Side-chain edits at the interface of a minibinder and a Chitinophaga DUF7151 protein

The site on this DUF7151 domain-containing protein from Chitinophaga poses a mixed chemical problem. It combines a largely hydrophobic N-terminal helix with strands and loops where nonpolar side chains lie among charges and backbone hydrogen-bonding groups, and one 81-residue binder has to accommodate both. All structures and outcomes here are computed predictions, with no experimental check.

Target sequence: MKFHKLLHLFMFVALVSSNLFCNKEQGPQGFNSIIRTTAETAGTNCSNGGYKVESGIDKNNNDILEDFEVTNTSYICNGIDSNEPATLINVSAEPNGDNCSSGGYRIETGTDVNKDGELQASEVTKTTFICSKALSYYAILNQSNTEAPQSTIVENSLELTINWTRISAGKYLGTLSRSIDLEKSIILSTNHQYVKCQFQNDHEILLMNEMGVNFFADGFSNYSLSIKVFN

Starting binder: DEETEKLFKKAVKKLHKKAKKEYKKEYGKIDEEKLMEFFIEKYIEQDELGDYVLVVGDGVSFLLDDEYLDLLDDLFEELMK

Predicted starting complex, target first:
Amino acid sequence: MKFHKLLHLFMFVALVSSNLFCNKEQGPQGFNSIIRTTAETAGTNCSNGGYKVESGIDKNNNDILEDFEVTNTSYICNGIDSNEPATLINVSAEPNGDNCSSGGYRIETGTDVNKDGELQASEVTKTTFICSKALSYYAILNQSNTEAPQSTIVENSLELTINWTRISAGKYLGTLSRSIDLEKSIILSTNHQYVKCQFQNDHEILLMNEMGVNFFADGFSNYSLSIKVFN
Amino acid sequence: DEETEKLFKKAVKKLHKKAKKEYKKEYGKIDEEKLMEFFIEKYIEQDELGDYVLVVGDGVSFLLDDEYLDLLDDLFEELMK
Repeated sequence: MKFHKLLHLFMFVALVSSNLFCNKEQGPQGFNSIIRTTAETAGTNCSNGGYKVESGIDKNNNDILEDFEVTNTSYICNGIDSNEPATLINVSAEPNGDNCSSGGYRIETGTDVNKDGELQASEVTKTTFICSKALSYYAILNQSNTEAPQSTIVENSLELTINWTRISAGKYLGTLSRSIDLEKSIILSTNHQYVKCQFQNDHEILLMNEMGVNFFADGFSNYSLSIKVFN
Repeated sequence: DEETEKLFKKAVKKLHKKAKKEYKKEYGKIDEEKLMEFFIEKYIEQDELGDYVLVVGDGVSFLLDDEYLDLLDDLFEELMK
């Protein structure tokens, strides 16, 4: 009880509120469905050419539809009419913004009035968006000595920066460049034996290297930090 | 757990020996309560989360929850005998 008494006396001078929130970690709602569109040359699938539309689930989270991930293939074929213009489709990237808060694809359709095989802006009659569900931050963290963790960015569609500081041995605080919506955010904390992370609040992450109960130590390598913010 | 408590005891004994040597050099005589205050000042910190930690050095610290504060009291009492 002597140390309890002395520490309590010191706390009266420097009151600091501890906000150790248990962050609710939710698994992802599932993998993203994505679409790949490629030109289809004239042949058995489209006698006058067209487009091959492939869809599937992005199982390895690389935002690219791989051949093994394709679950459905459809064709949109060019028509034949010597006197009527073809219907054309243009698919392009849509940045994050008012149309897609997490980016996505812009799909434009219209009639090739000048018959040049290209969809001009004046020829577009319908625009539709396929929006991504989330933006991501992926980094690899390394920490040595008494230095703050060092991050190597792998992916950052969130356009987020994290300033790391060392609180004490084995405890580090990551301050986000802005607040995020915790109800729509996940952080992965399960890919290291001793290192764990959690949201402390909407702009701070607590990272801990706890090697035993109450036993904290500096030194970790190749910790994968993954944050997703859903729209 | 039992393994972590052994590491903690070893660290406290090391730091107590170091604190006692420094205290004697600065103040001459050992006073138990003053040595405890000196030990707290040198090796116990309150971090930004409000937790008390024993700073051992070499990139190691121990969280001083109620159980570990009790253990620290017992160890200090033993070491002063």

Residues belong to the binder unless marked as the target's. Initially, the second and third helices gather around target F3, while the third strand pairs with the backbone of target N214 and F216. Each mutant is made from, and compared with, the best design so far.

The D47V, D65Y form of the binder is predicted to grip the target far less tightly. D47, in the first strand, lies against target I167 and forms a salt bridge with target K171; loop residue D65 hydrogen-bonds to target N214. The mutant has no reliable placement, and the two edits cannot be separated.

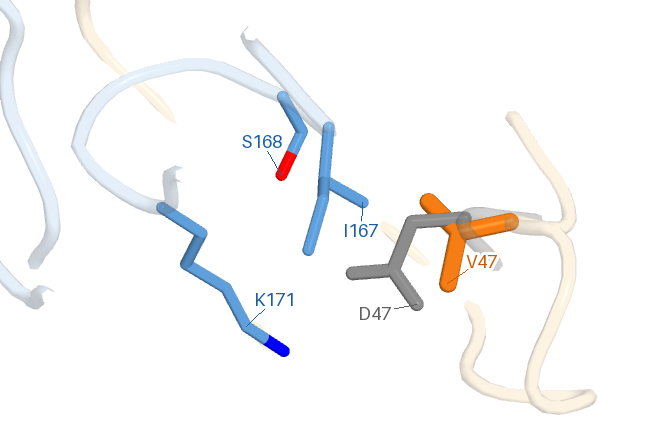
D47V near target I167, S168 and K171, with the old side chain gray, the new one orange and target residues blue. These views use one predicted model apiece and draw its polar contacts as dashes; the text counts only contacts that most of the models share.

Swap in D51Q and the modelled binder ends up much weaker. D51, in the second strand, pairs with target K171. Glutamine can hydrogen-bond but has no charge, and the complex becomes uncertain, suggesting that this salt bridge helps position the binder.

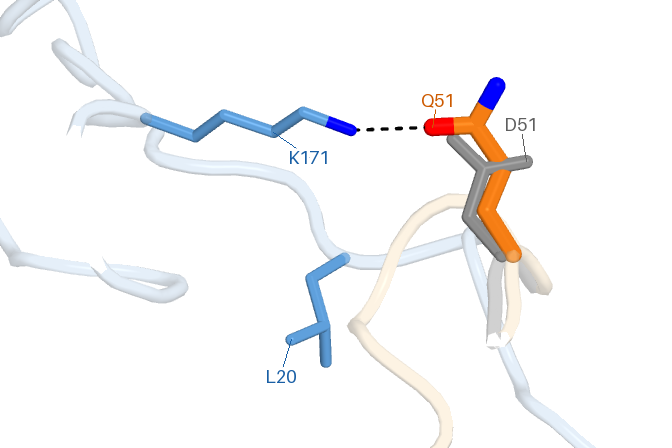
D51Q with target L20 and K171.

Computed for D73F: essentially unaltered binding. D73, in the third helix, hydrogen-bonds to the backbone of target M1, K2 and F3. Phenylalanine instead rests against target F3, L6 and L7, so nonpolar packing may compensate for the lost bonds.

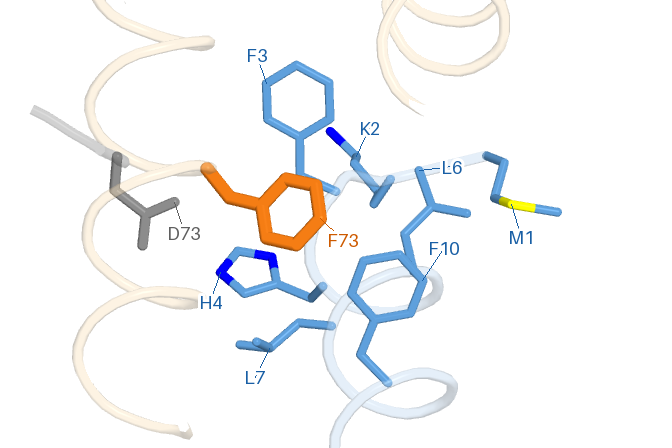
D73F beside target M1 to H4, L6, L7 and F10.

The E32W, D70Q variant, modelled with the target, is seemingly no different as a binder. The second helix loses the salt bridge from E32 to target K2, and tryptophan finds no lasting partner. In the third helix, a hydrogen bond from D70 to target H4 dwindles to a graze. Both interactions look dispensable, although new contact between M36 and target M1 may offset their loss.

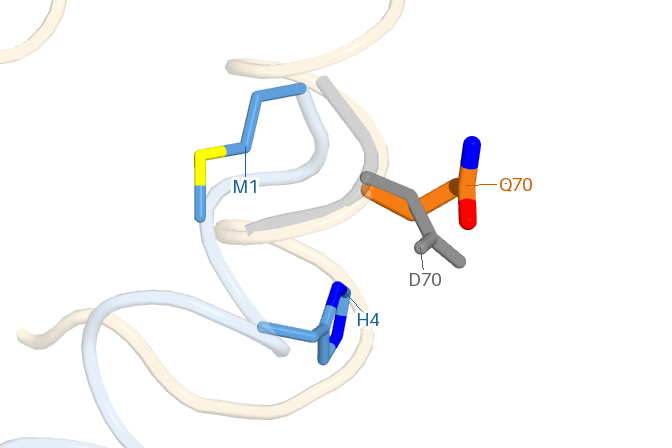
D70Q with target M1 and H4.

With V60K, predicted binding goes up. Valine in the third strand touches target F215; lysine keeps that contact and reaches target A217, plausibly through its long hydrocarbon stem. Elsewhere, I40 and I44 meet target L7 and D47 hydrogen-bonds to target S168, while T4 leaves target F215, so the gain may be partly indirect. V60K is carried forward.

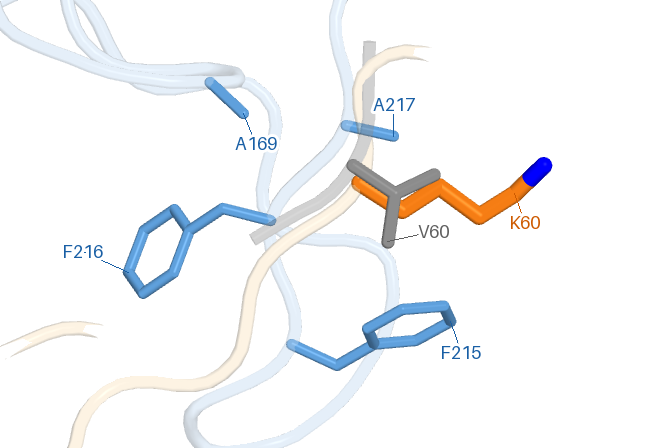
V60K with target A169, F215, F216 and A217.

Relative to the best design so far, D58P makes an equivalent binder in the model. Neither side chain at this loop position holds onto the target. I40 and I44 lose target L7, and L7 loses target F215, at no evident cost. The edit is not kept.

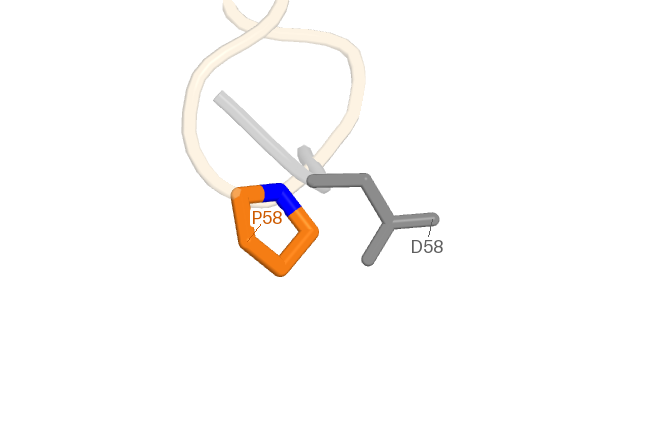
D58P, with no target residue close enough to draw.

The L49K, S61L form is expected to hold the target less tightly. Loop residue L49 nestles against target I167 and L206, whereas lysine makes no stable contact. In the third strand, L61 keeps the backbone bond to target F216 and adds packing there. D47 loses target I167 and S168, and D51 loses target K171. A charge probably suits the nonpolar patch poorly, but either edit could be responsible.

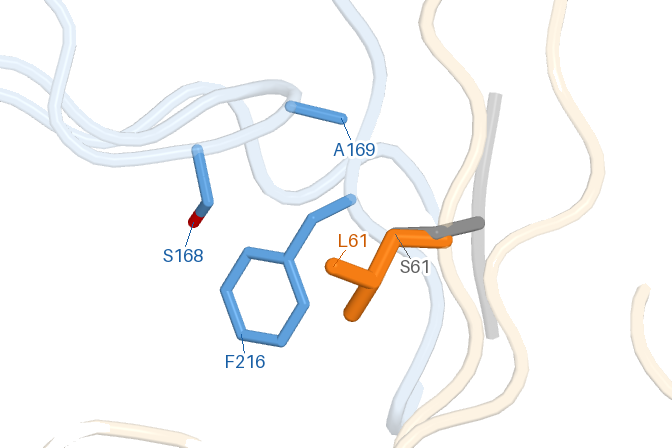
S61L with target S168, A169 and F216.

Swap in F76L and E77D, and predicted binding stays about level. Shortening F76 in the third helix removes its contact with target F3, while position 77 stays out of contact. The binder shifts, and M36 leaves target F3 and L6. The contacts do not explain why these losses are tolerated.

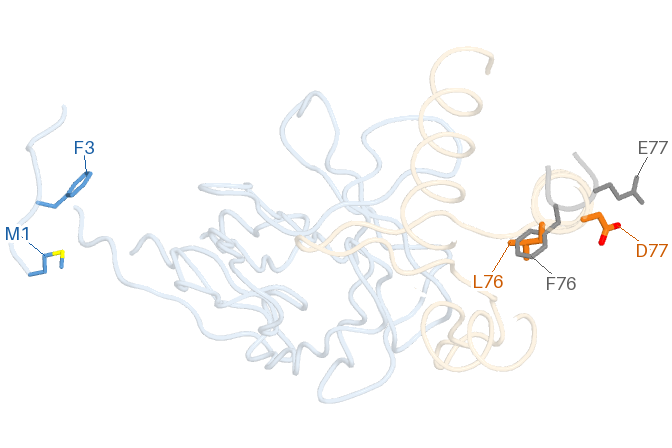
F76L and E77D with target M1 and F3.

Computed for D47N with E48K: tighter binding. N47 retains the packing against target I167 and the hydrogen bond to target S168 but gives up the salt bridge to target K171, so that bridge appears unnecessary. In the adjoining loop, E48 only brushes target I167, whereas K48 lies against target I167 and L173. The added packing may help, though neither edit is tested alone. Both are carried forward.

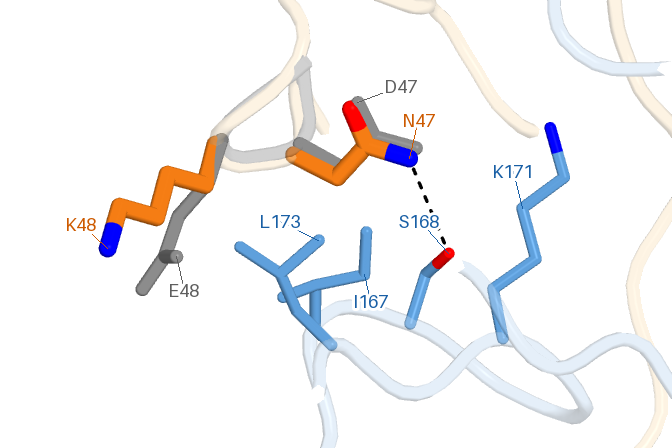
D47N and E48K with target I167, S168, K171 and L173.

The modelled K24E variant seems unchanged in binding strength. This first-helix position has no persistent target contact with either charge, which probably explains the indifference, although D66 gains a backbone hydrogen bond to target H4.

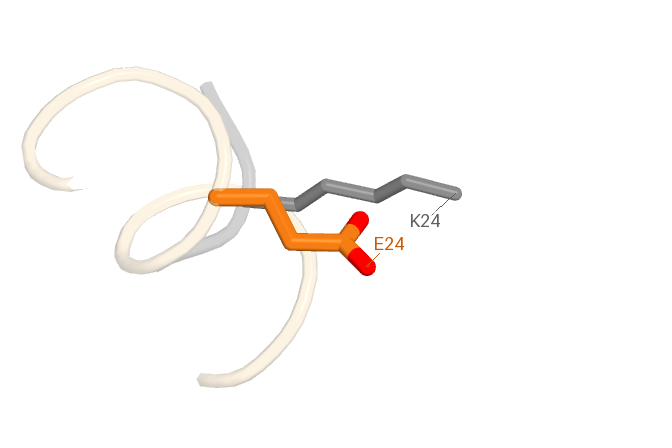
K24E, with no target residue within drawing range.

With Q46Y, computed binding goes down. Neither glutamine nor tyrosine at this first-strand position engages the target steadily, yet D66 and D70 both lose target H4. The effect may be indirect; local contacts do not account for it.

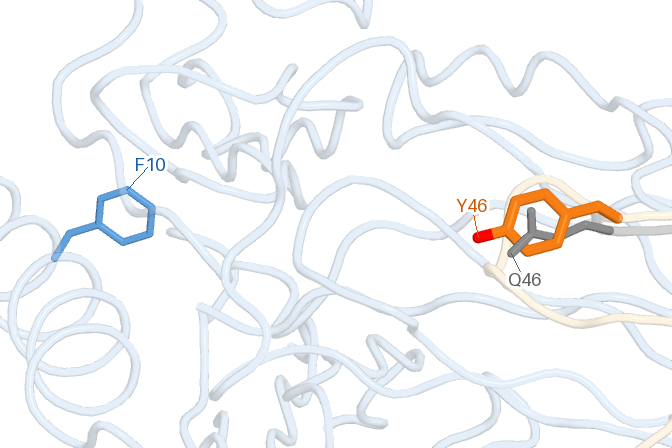
Q46Y with target F10.

Compared with the best design so far, L49D makes a poorer binder by prediction. Aspartate still touches target I167 but loses target L206. It forms a salt bridge with target K171 while D51 loses its own, and S61 loses a hydrogen bond to the backbone of target A169. Both charges tried at position 49 thus accompany loss of target L206 and the D51 bridge, suggesting that leucine helps organize this region.

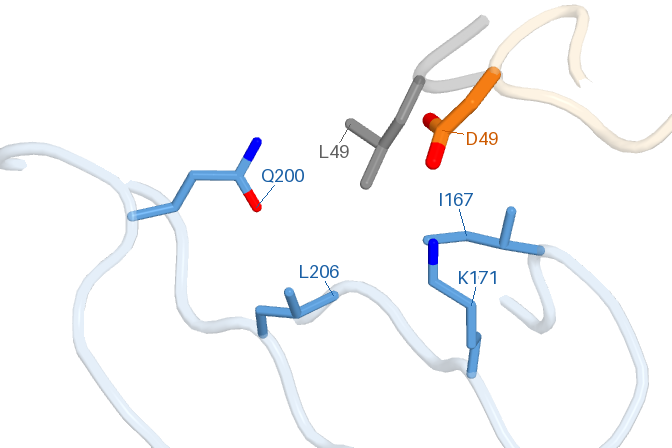
L49D with target I167, K171, Q200 and L206.

The Q46D, V53Y form is predicted to grip the target much less tightly. Q46 has no regular target partner, and V53, in the second strand, only skims target S168. No dependable complex emerges. Tyrosine might crowd the interface, but the earlier edit at position 46 also fared poorly, so the cause is unresolved.

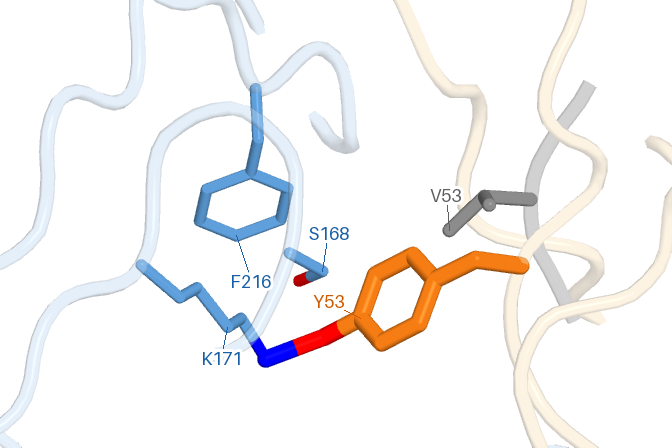
V53Y with target S168, K171 and F216.

Swap in G59H and L63E, and the binder ends up stronger in the model. G59, in a loop, offers only a backbone hydrogen bond to target D218. Histidine keeps it, adds another bond to that residue and one to the backbone of target N145, and packs against both. In the third strand, E63 preserves leucine's backbone bond and packing with target N214, adding contact with target F216 and a salt bridge to target K171. K60 loses target A217. Each edit supplies complementary polar chemistry, so either or both may contribute, and both are carried forward.

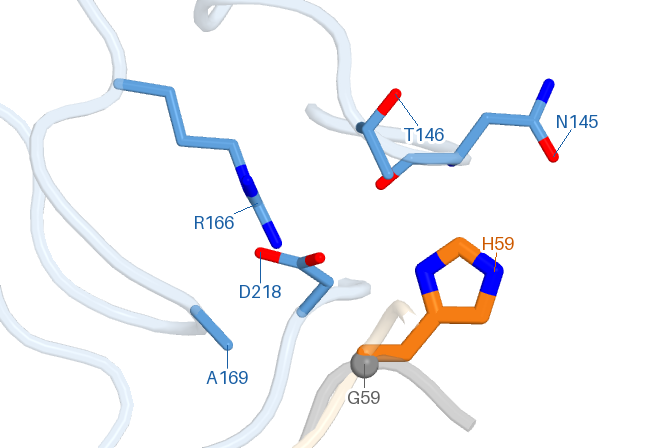
G59H with target N145, T146, R166, A169 and D218.

Computed for H16I: little change in binding. Neither residue at this first-helix position stays in touch with the target, and added packing of Y52 against target M11 brings no apparent benefit.

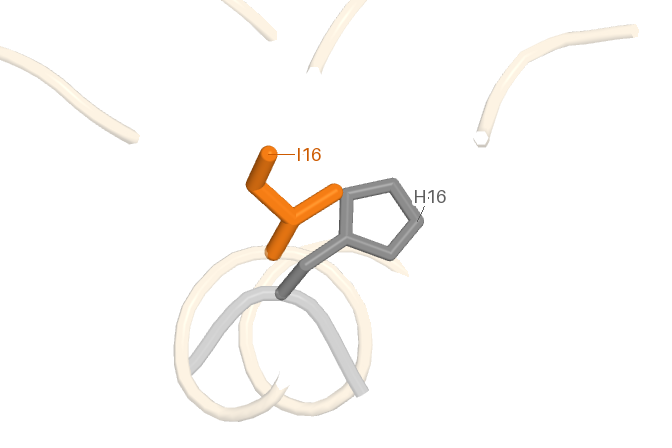
H16I, with no target residue near enough to show.

The S61L variant, modelled without an accompanying edit, appears to be a far weaker binder. S61 hydrogen-bonds to the backbone of target A169 and pairs its own backbone with target F216. With leucine, the binder cannot be placed with confidence. Leucine lacks the hydroxyl and is bulkier, which may also have contributed to the milder decline with L49K, S61L.

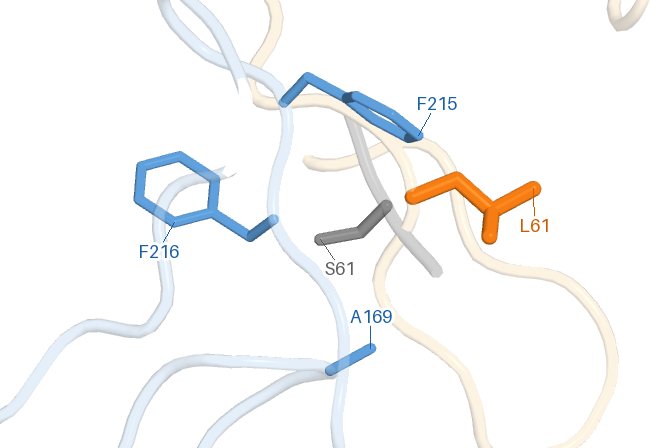
S61L laid onto the earlier design's pose, with target A169, F215 and F216.

The best design overall carries D47N, E48K, G59H, V60K and L63E. It is predicted to bind far better than the starting design, with a confidently modelled interface.

Final binder: DEETEKLFKKAVKKLHKKAKKEYKKEYGKIDEEKLMEFFIEKYIEQNKLGDYVLVVGDHKSFELDDEYLDLLDDLFEELMK

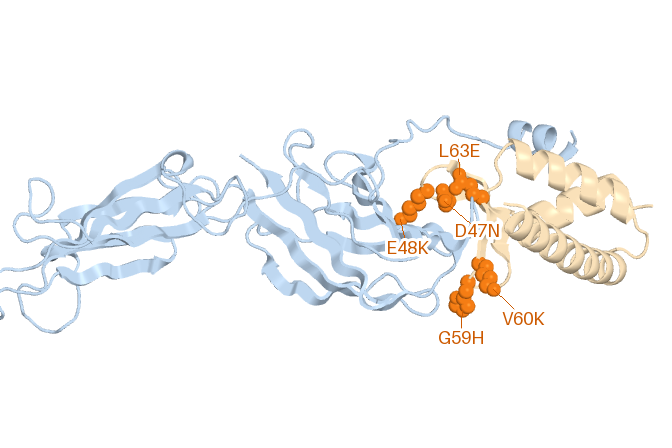
The final complex, with the target pale blue, the binder pale orange and side chains that differ from the start as orange spheres.

For this target, the predictions favor a third strand paired with the backbone of target N214 and F216, with a small serine at position 61, lysine at 60 against target F215, and F62 alongside. They favor aspartate at 51 facing target K171 and hydrophobic leucine at 49 against target I167 and L206. Two further combinations are favored as pairs: N47 with K48 around target I167 and S168, and H59 with E63, reaching target N145, D218 and K171. Nonpolar M36, F39, I40, I44 and L72 surround target F3, while nearby positions 32, 70, 73 and 76 tolerate the substitutions tried. The predictions argue against neutralizing D51, placing a charge at 49, or putting leucine at 61 or tyrosine at 46, and they leave D47V with D65Y and Q46D with V53Y as combinations to avoid.